# Shaping a minibinder against a Maribacter sorting-domain protein

The binder covers a surface of strands and loops where hydrophobic side chains lie among many asparagines. This surface belongs to the target, a Por secretion system C-terminal sorting domain-containing protein from Maribacter.

Target sequence: MKNVLLYFIFITTIHVGFSQSNKHEISVDIKNTIKIKVFPNPATNVINVLGLNNSPNASIIITDIYGTQVISHQWVINHNALNIPINKLEKGIYLITIQTEHQNIHRKFFKE

Starting minibinder, 64 residues: MINGILIYVYQDGNKLIISYEKVTISLDEFVEIMKKTPDNTQVFFVESEEELDEIIEFYKEKYQ

Modelled complex:
Amino acid sequence: MKNVLLYFIFITTIHVGFSQSNKHEISVDIKNTIKIKVFPNPATNVINVLGLNNSPNASIIITDIYGTQVISHQWVINHNALNIPINKLEKGIYLITIQTEHQNIHRKFFKE
Amino acid sequence: MINGILIYVYQDGNKLIISYEKVTISLDEFVEIMKKTPDNTQVFFVESEEELDEIIEFYKEKYQ
């Protein structure tokens, strides 16, 4: 048994003090830097949610198409992500709602 | 038992470390791993290389 691939990502920020001469007013929307991603879709056992702000207590609610809460839990968001077991959900369409101090996220997924 | 990839993501100084290995575990075992994982570490269990690649690409984009 072999081929455990270890990927180490080294990010060295080399700031070449680059200054563009046309830089007068730049408004950077930090929210547009990292897009919320929910996958896989369809999902079987777990779903991933990426692009979240870190939070020590996020409220996660999953509802079915009738609005019935099927999962309700508080989780810690570390490194901008959640990985949620969903194996007990029946096949169907669900809405996941993630609420923190800074975000209120709604996304649909299909459970297989 | 589910064939998948167990992924750990944590920061060490100014570096983000992504460590992963192929495993065959139950979801009950995965839940136990989640409970035992320190707060400074994110753990994922995914069933495909495509999911692994998406997670790696997300963190590369965030830290570049």
């Amino acid at each position: 048994m072999k081929n455990v691939l270890l990927y180490f990502i080294f990010i060295t920020t080399i700031h070449v003090g680059f200054s563009q001469s046309n830089k007068h007013e730049i408004s950077v929307d930090i929210k547009n830097t990292i897009k919320i991603k929910v996958f896989p879709n369809p999902a079987t056992n777990v779903i991933n949610v990426l692009g979240l702000n870190n939070s020590p207590n996020a409220s996660i609610i999953i509802t079915d198409i009738y609005g019935t809460q099927v999962i309700s839990h508080q989780w810690v968001i570390n490194h901008n992500a959640l990985n949620i077991p969903i194996n007990k959900l029946e096949k169907g369409i669900y809405l996941i709602t993630i609420q923190t101090e800074h975000q209120n996220i709604h996304r649909k997924f299909f459970k297989e | 038992m589910i064939n998948g990839i167990l992924i750990y993501v944590y920061q060490d100084g100014n570096k983000l470390i992504i460590s992963y290995e192929k495993v065959t575990i139950s979801l009950d075992e995965f839940v136990e791993i989640m409970k035992k994982t320190p707060d400074n570490t994110q753990v994922f269990f995914v069933e495909s290389e495509e999911e692994l690649d998406e997670i790696i690409e997300f963190y590369k984009e965030k830290y570049q």

The starting binder meets the target mainly through its two helices and third strand. All structures and binding effects here are predictions, and they may be mistaken. Each variant is compared with the parent sequence, the best design up to that point.

## I18F and V43S

Problem: What happens with I18F in the binder's second strand and V43S in its third?

Solution: The variant ranks worse and is dropped. Binder Ile18 has no stable target contact, and Val43 only grazes target Asn83. The variant cannot be placed reliably, so contacts offer no explanation, though serine may weaken a strand that valine suits.

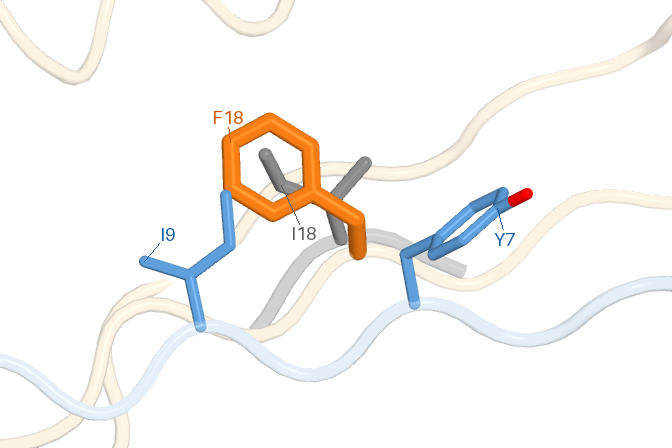
I18F overlaid on the parent's pose near target Tyr7 and Ile9, with the old side chain gray, the new orange and the target's residues blue. Here and below, any dashes link polar atoms that lie close in one sampled model; the discussion ignores those that don't recur across predictions.

## E51P and Q64M

Problem: How do E51P in the second helix and Q64M at the chain's end fare?

Solution: They score below the parent sequence, with no dependable pose. Binder Glu51 lies against target Phe39 and Pro40 and hydrogen-bonds to Asn48, while binder Gln64 has no regular partner. Proline lacks a backbone NH and may distort the helix.

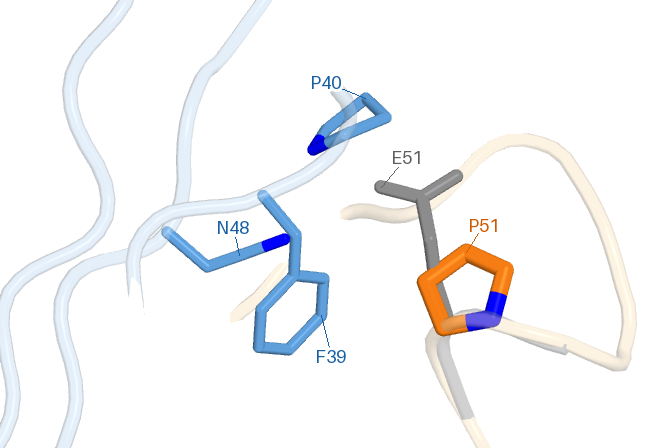
E51P overlaid on the parent's pose, with target Phe39, Pro40 and Asn48.

## K60A

Problem: Does K60A, in the second helix, matter?

Solution: It is predicted to be harmless, but is not kept. Lys60 has no lasting contact, and alanine just brushes target Val28. Binder Lys15 and Leu16 reach target Ser27 and Val28, while binder Lys62 leaves target Ile34.

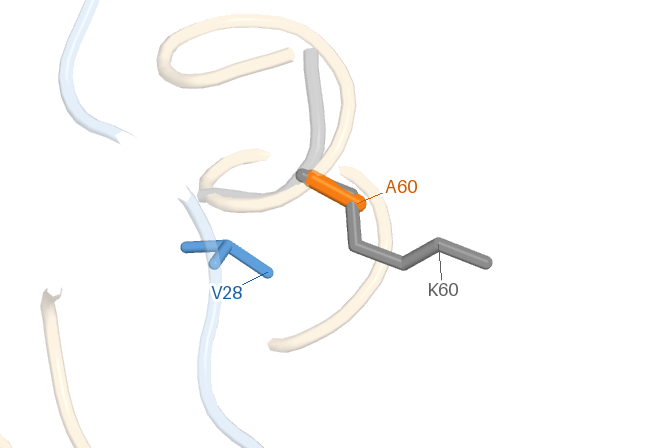
K60A in the variant's pose, with target Val28.

## E21R

Problem: What does reversing a second-strand charge with E21R do?

Solution: The variant ranks far higher and becomes the parent sequence. Neither glutamate nor arginine holds the target steadily, so the effect appears indirect. Binder Asn14 and Leu16 gain backbone hydrogen bonds to the backbones of target Val28 and Ile26, and binder Gln11 settles against that valine. This resembles pairing between strands, though the contacts do not reveal why arginine encourages it.

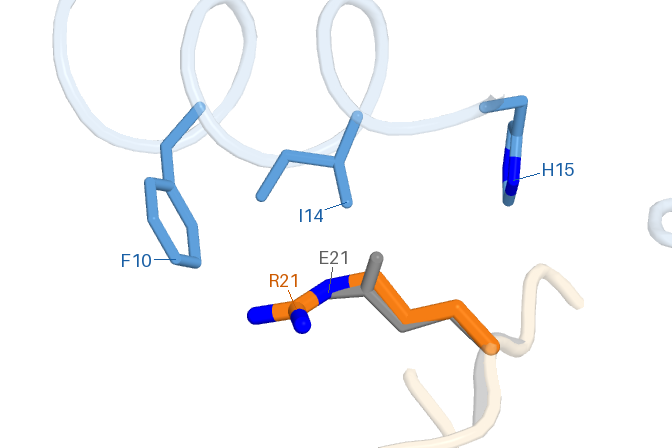
E21R in the variant's pose, with target Phe10, Ile14 and His15.

## N40D, E51D and K62L

Problem: What follows from N40D in a loop, with E51D and K62L in the second helix?

Solution: The trio is superior by the score and is carried forward. Binder Asp40 retains a backbone hydrogen bond to target His79. The shorter Asp51 keeps target Phe39 but gives up Pro40 and Asn48. Binder Leu62 stays on target Asn80, trades Ile34 for Lys31 and adds a backbone bond to Asn32. Leucine may suit a neighboring lysine better than another positive charge does, but no substitution is isolated.

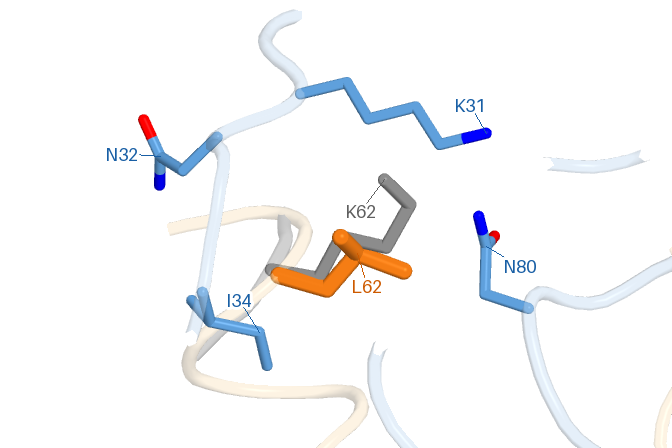
K62L with target Lys31, Asn32, Ile34 and Asn80.

## N14G and D51E

Problem: Suppose a loop takes N14G while D51E restores the helix's glutamate?

Solution: This pair ranks lower and is set aside. Binder Gly14 preserves the backbone bond with target Val28 but loses asparagine's hydrogen bond to Asp29. Binder Glu51 regains target Pro40. The lost bond, or glycine's flexibility, could explain the decline.

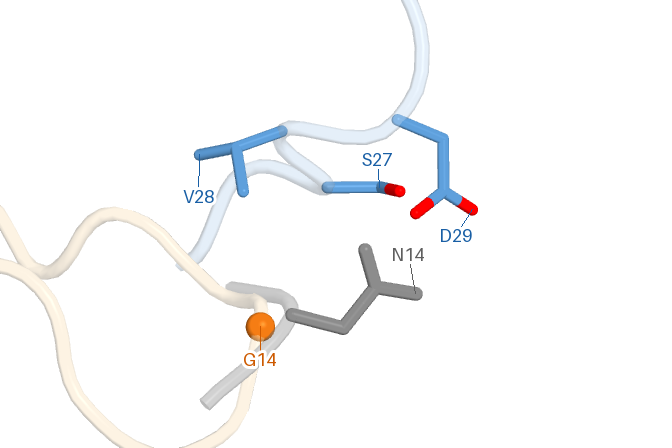
N14G with target Ser27, Val28 and Asp29.

## L27M and Q42K

Problem: How about L27M in the first helix with Q42K in the third strand?

Solution: Together they are predicted to be helpful, and both join the parent sequence. Methionine keeps leucine's contacts with target Asn45 and Asn87 and extends to the nonpolar Val46 and Pro85, a plausible fit for a flexible hydrophobic chain. Lysine keeps target His79 and adds hydrogen bonds to Asn78 and the Ala81 backbone. This variant alone cannot divide the credit.

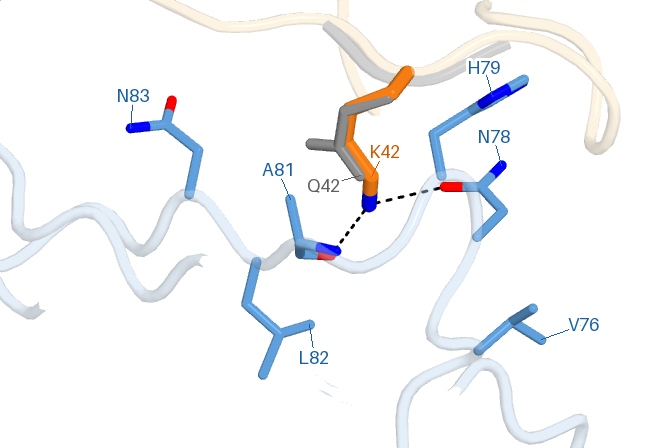
Q42K with target Asn78, His79 and Ala81.

## D51E

Problem: What does D51E do by itself?

Solution: It ranks level, so Asp51 stays. Glutamate adds target Pro40 to the Phe39 contact, while binder Glu54 loses its salt bridge to target Lys37. This points toward N14G as the cause of the earlier decline, although the parent sequence has since changed.

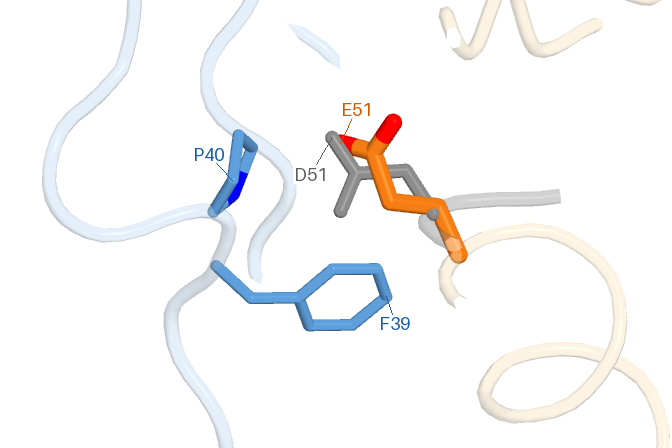
D51E with target Phe39 and Pro40.

## N14G, D51E and E54I

Problem: What if E54I, in the second helix, accompanies N14G and D51E?

Solution: The result is inferior by the score. The binder shifts, and its Gly14 and Leu16 lose their backbone bonds with target Val28 and Ile26. Binder Glu51 and Ile54 both touch target Phe39, but isoleucine cannot form the salt bridge to Lys37. Weakened strand pairing is one likely cost.

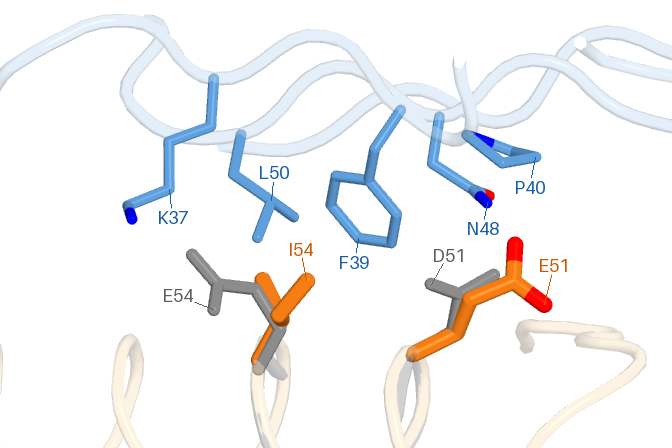
E54I and D51E in the variant's pose, with target Lys37, Phe39 and Pro40.

## D39A

Problem: How does the binder respond to D39A in a loop?

Solution: Its rank is essentially unchanged, and Asp39 remains. The hydrogen bond to target Asn78 comes from the binder's backbone, which alanine supplies equally well.

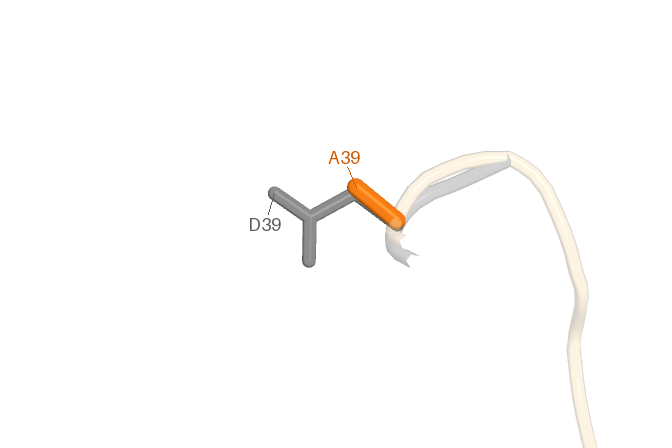
D39A in the variant's pose, with no target residue near enough to draw.

## I2H

Problem: What comes of I2H in the first strand?

Solution: The variant roughly ties with the parent sequence and is not adopted. Histidine rests on target Asn45, as isoleucine does, and adds a hydrogen bond. That bond may merely replace one to water.

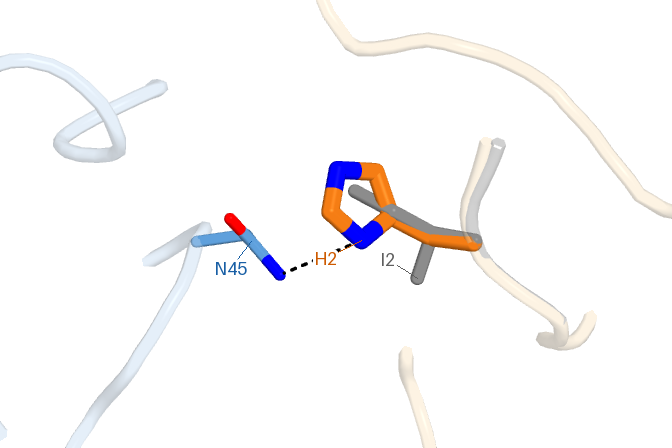
I2H with target Asn45.

## M27Q and K42R

Problem: Where do M27Q in the first helix and K42R in the third strand leave the design?

Solution: It scores far below the parent sequence. Binder Gln27 keeps target Asn87 but loses Asn45, Val46 and Pro85. Binder Arg42 retains lysine's partners and adds a bond to the backbone of target Val76. A polar amide replacing hydrophobic packing is the likelier culprit, though contacts with target Ser21, Lys23 and Ile34 are also lost elsewhere.

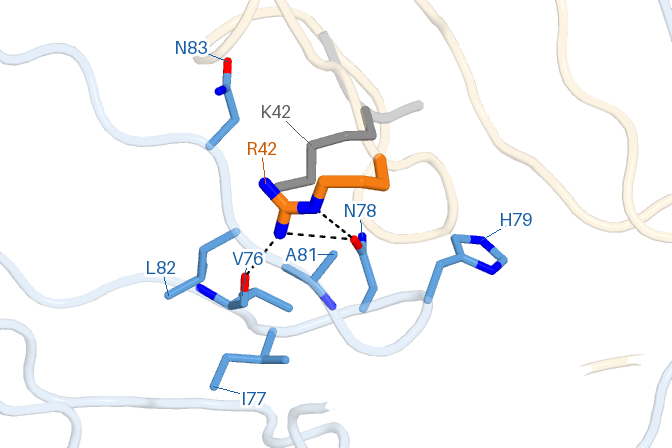
K42R with target Val76, Asn78, His79 and Ala81.

## E54M, I55W and I56N

Problem: What results from E54M, I55W and I56N, consecutive in the second helix?

Solution: The variant ranks far worse. Binder Met54 keeps target Phe39 without the Lys37 salt bridge. Bulky tryptophan meets target Leu50 in place of Phe39, and asparagine loses isoleucine's contact with target His24. The helix probably fits less snugly, but the blame cannot be apportioned.

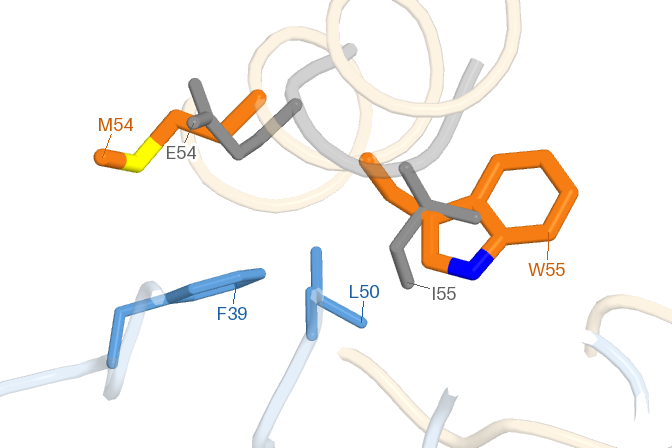
E54M and I55W in the variant's pose, with target Phe39 and Leu50.

## K42Q

Problem: What happens when K42Q returns the third strand to its starting sequence?

Solution: The reversal is predicted to be harmless, though Lys42 is retained. Glutamine touches only target His79, giving up the hydrogen bonds to Asn78 and Ala81. Those bonds seem dispensable, which suggests that L27M supplies the earlier joint gain.

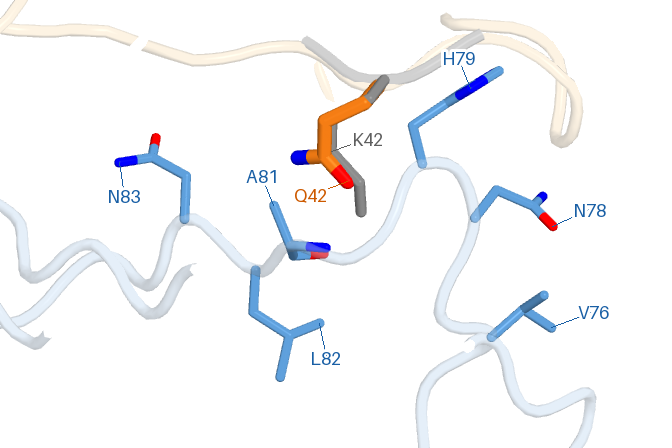
K42Q with target Asn78, His79 and Ala81.

## E61Q

Problem: Does removing a second-helix charge with E61Q alter the ranking?

Solution: The two designs rank about equally, and Glu61 stays. Either residue bonds to target Asn32 through its backbone, so the charge appears unimportant.

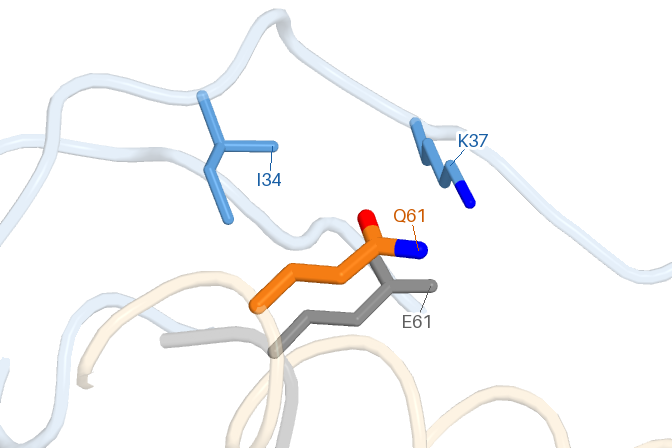
E61Q with target Ile34 and Lys37.

## M34Y and L62T

Problem: How do M34Y in the first helix and L62T in the second fare?

Solution: They are predicted to be very harmful. Methionine lies on target Pro85, whereas tyrosine only skims Trp75 and Val76. Threonine, a poorer helix former, loses leucine's hold on target Lys31, Asn32, Ile34 and Asn80. Backbone pairing with target Ile26 and Val28 also disappears, and either substitution could be responsible.

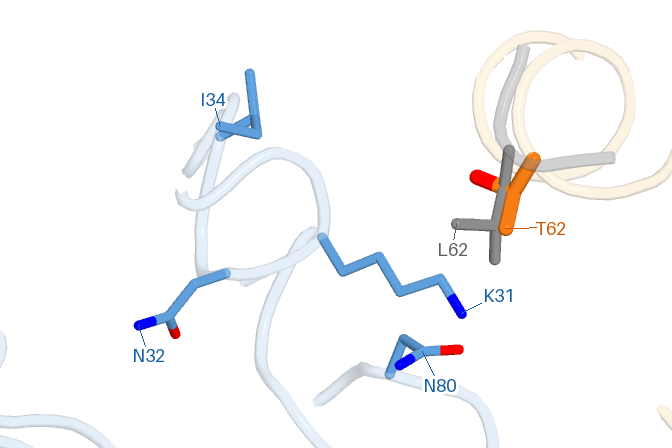
L62T with target Lys31, Asn32, Ile34 and Asn80.

## Y10M, L16M and F30W

Problem: What about Y10M and L16M in the first two strands, plus F30W in the first helix?

Solution: This variant ranks far lower. Binder position 10 grazes target His79 either way. Met16 loses leucine's packing and backbone bond with target Ile26, and binder Trp30 keeps target Asn83 but loses Pro85. Binder Gln11 and Asn14 also release target Val28. Shape seems to matter even when hydrophobic character is preserved.

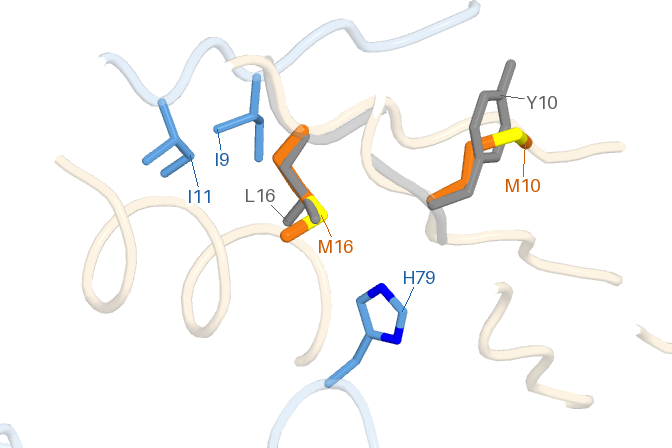
L16M and Y10M in the variant's pose, with target Ile9, Ile11 and His79.

## M27I, K42R and E54L

Problem: What do the helix substitutions M27I and E54L do alongside the strand substitution K42R?

Solution: They score on a par with the parent sequence, which stands. Binder Ile27 keeps target Asn45 and Asn87 but loses Val46 and Pro85. Arginine adds hydrogen bonds to target Asn83 and the Val76 backbone, while leucine replaces the salt bridge to target Lys37 with packing and stays on Phe39. Gains may offset losses, and the contrast with the Gln27 variant fits a hydrophobic preference at binder position 27.

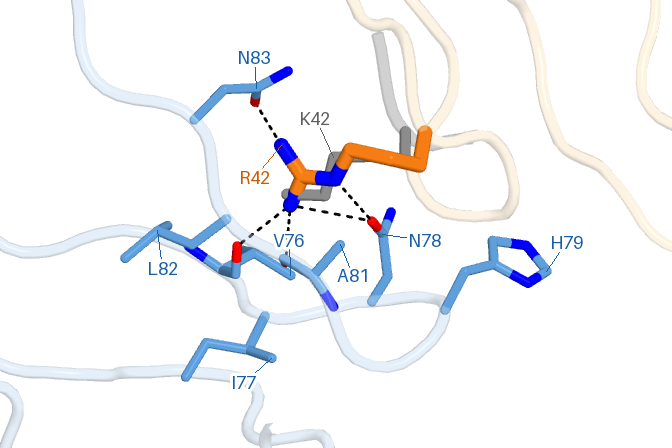
K42R with target Val76, Asn78, Ala81 and Asn83.

## M34L, V46H and Y63V

Problem: What follows from M34L and Y63V in the helices, with V46H in the third strand?

Solution: The variant is far inferior by the score. In the parent sequence, Met34 meets target Pro85, binder Val46 brushes target Asn48, and binder Tyr63 spans target Ile26, Val28 and Lys31. Valine probably cannot cover what that ring does, but without a trustworthy pose the cause stays open.

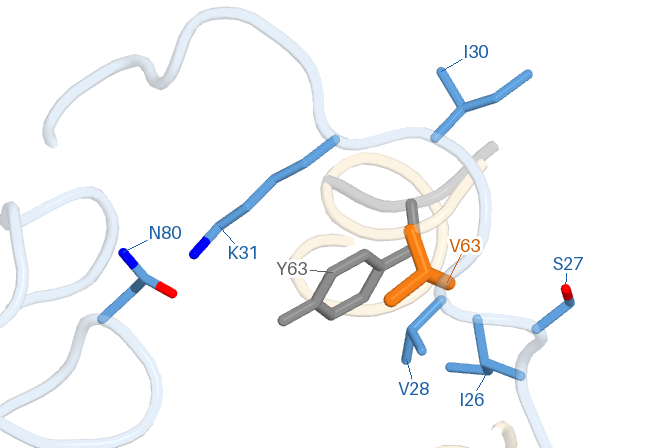
Y63V overlaid on the parent's pose, with target Ile26, Val28 and Lys31.

## What this target wants from a binder

The best design carries E21R, L27M, N40D, Q42K, E51D and K62L. It ranks far above the start, and its interface is predicted with confidence.

Final sequence: MINGILIYVYQDGNKLIISYRKVTISMDEFVEIMKKTPDDTKVFFVESEEDLDEIIEFYKELYQ

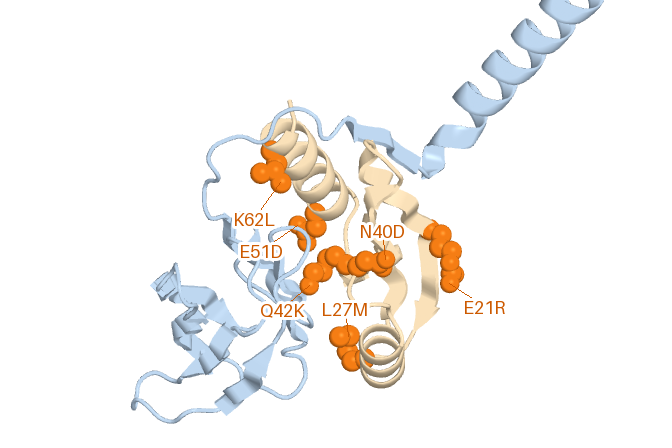
The final complex, with the target pale blue, the binder pale orange and side chains that differ from the start as orange spheres.

The predictions favor backbone pairing of binder Asn14, Leu16, Ile18 and Tyr20 along target Asn22 to Val28, apparently helped indirectly by binder Arg21. They also favor hydrophobic side chains around target Pro85, supplied by binder Met27, Phe30, Val31 and Met34. The aromatic binder residues Phe44 and Phe58 cover target Leu50, though neither is varied here. In the second helix, aliphatic Ile55, Ile56 and Leu62 meet target Phe39, His24 and Asn80 respectively, and the ring of binder Tyr63 covers target Ile26 and Val28.

The ranking tolerates certain replacements at binder positions 2, 39, 42, 51 and 61, and an extra hydrogen bond need not raise it. It disfavors combinations containing glycine at binder position 14, proline at 51, polar residues at 27, 56 or 62, larger rings at 30, 34 or 55, or a small side chain at 63, although none of these is tested alone.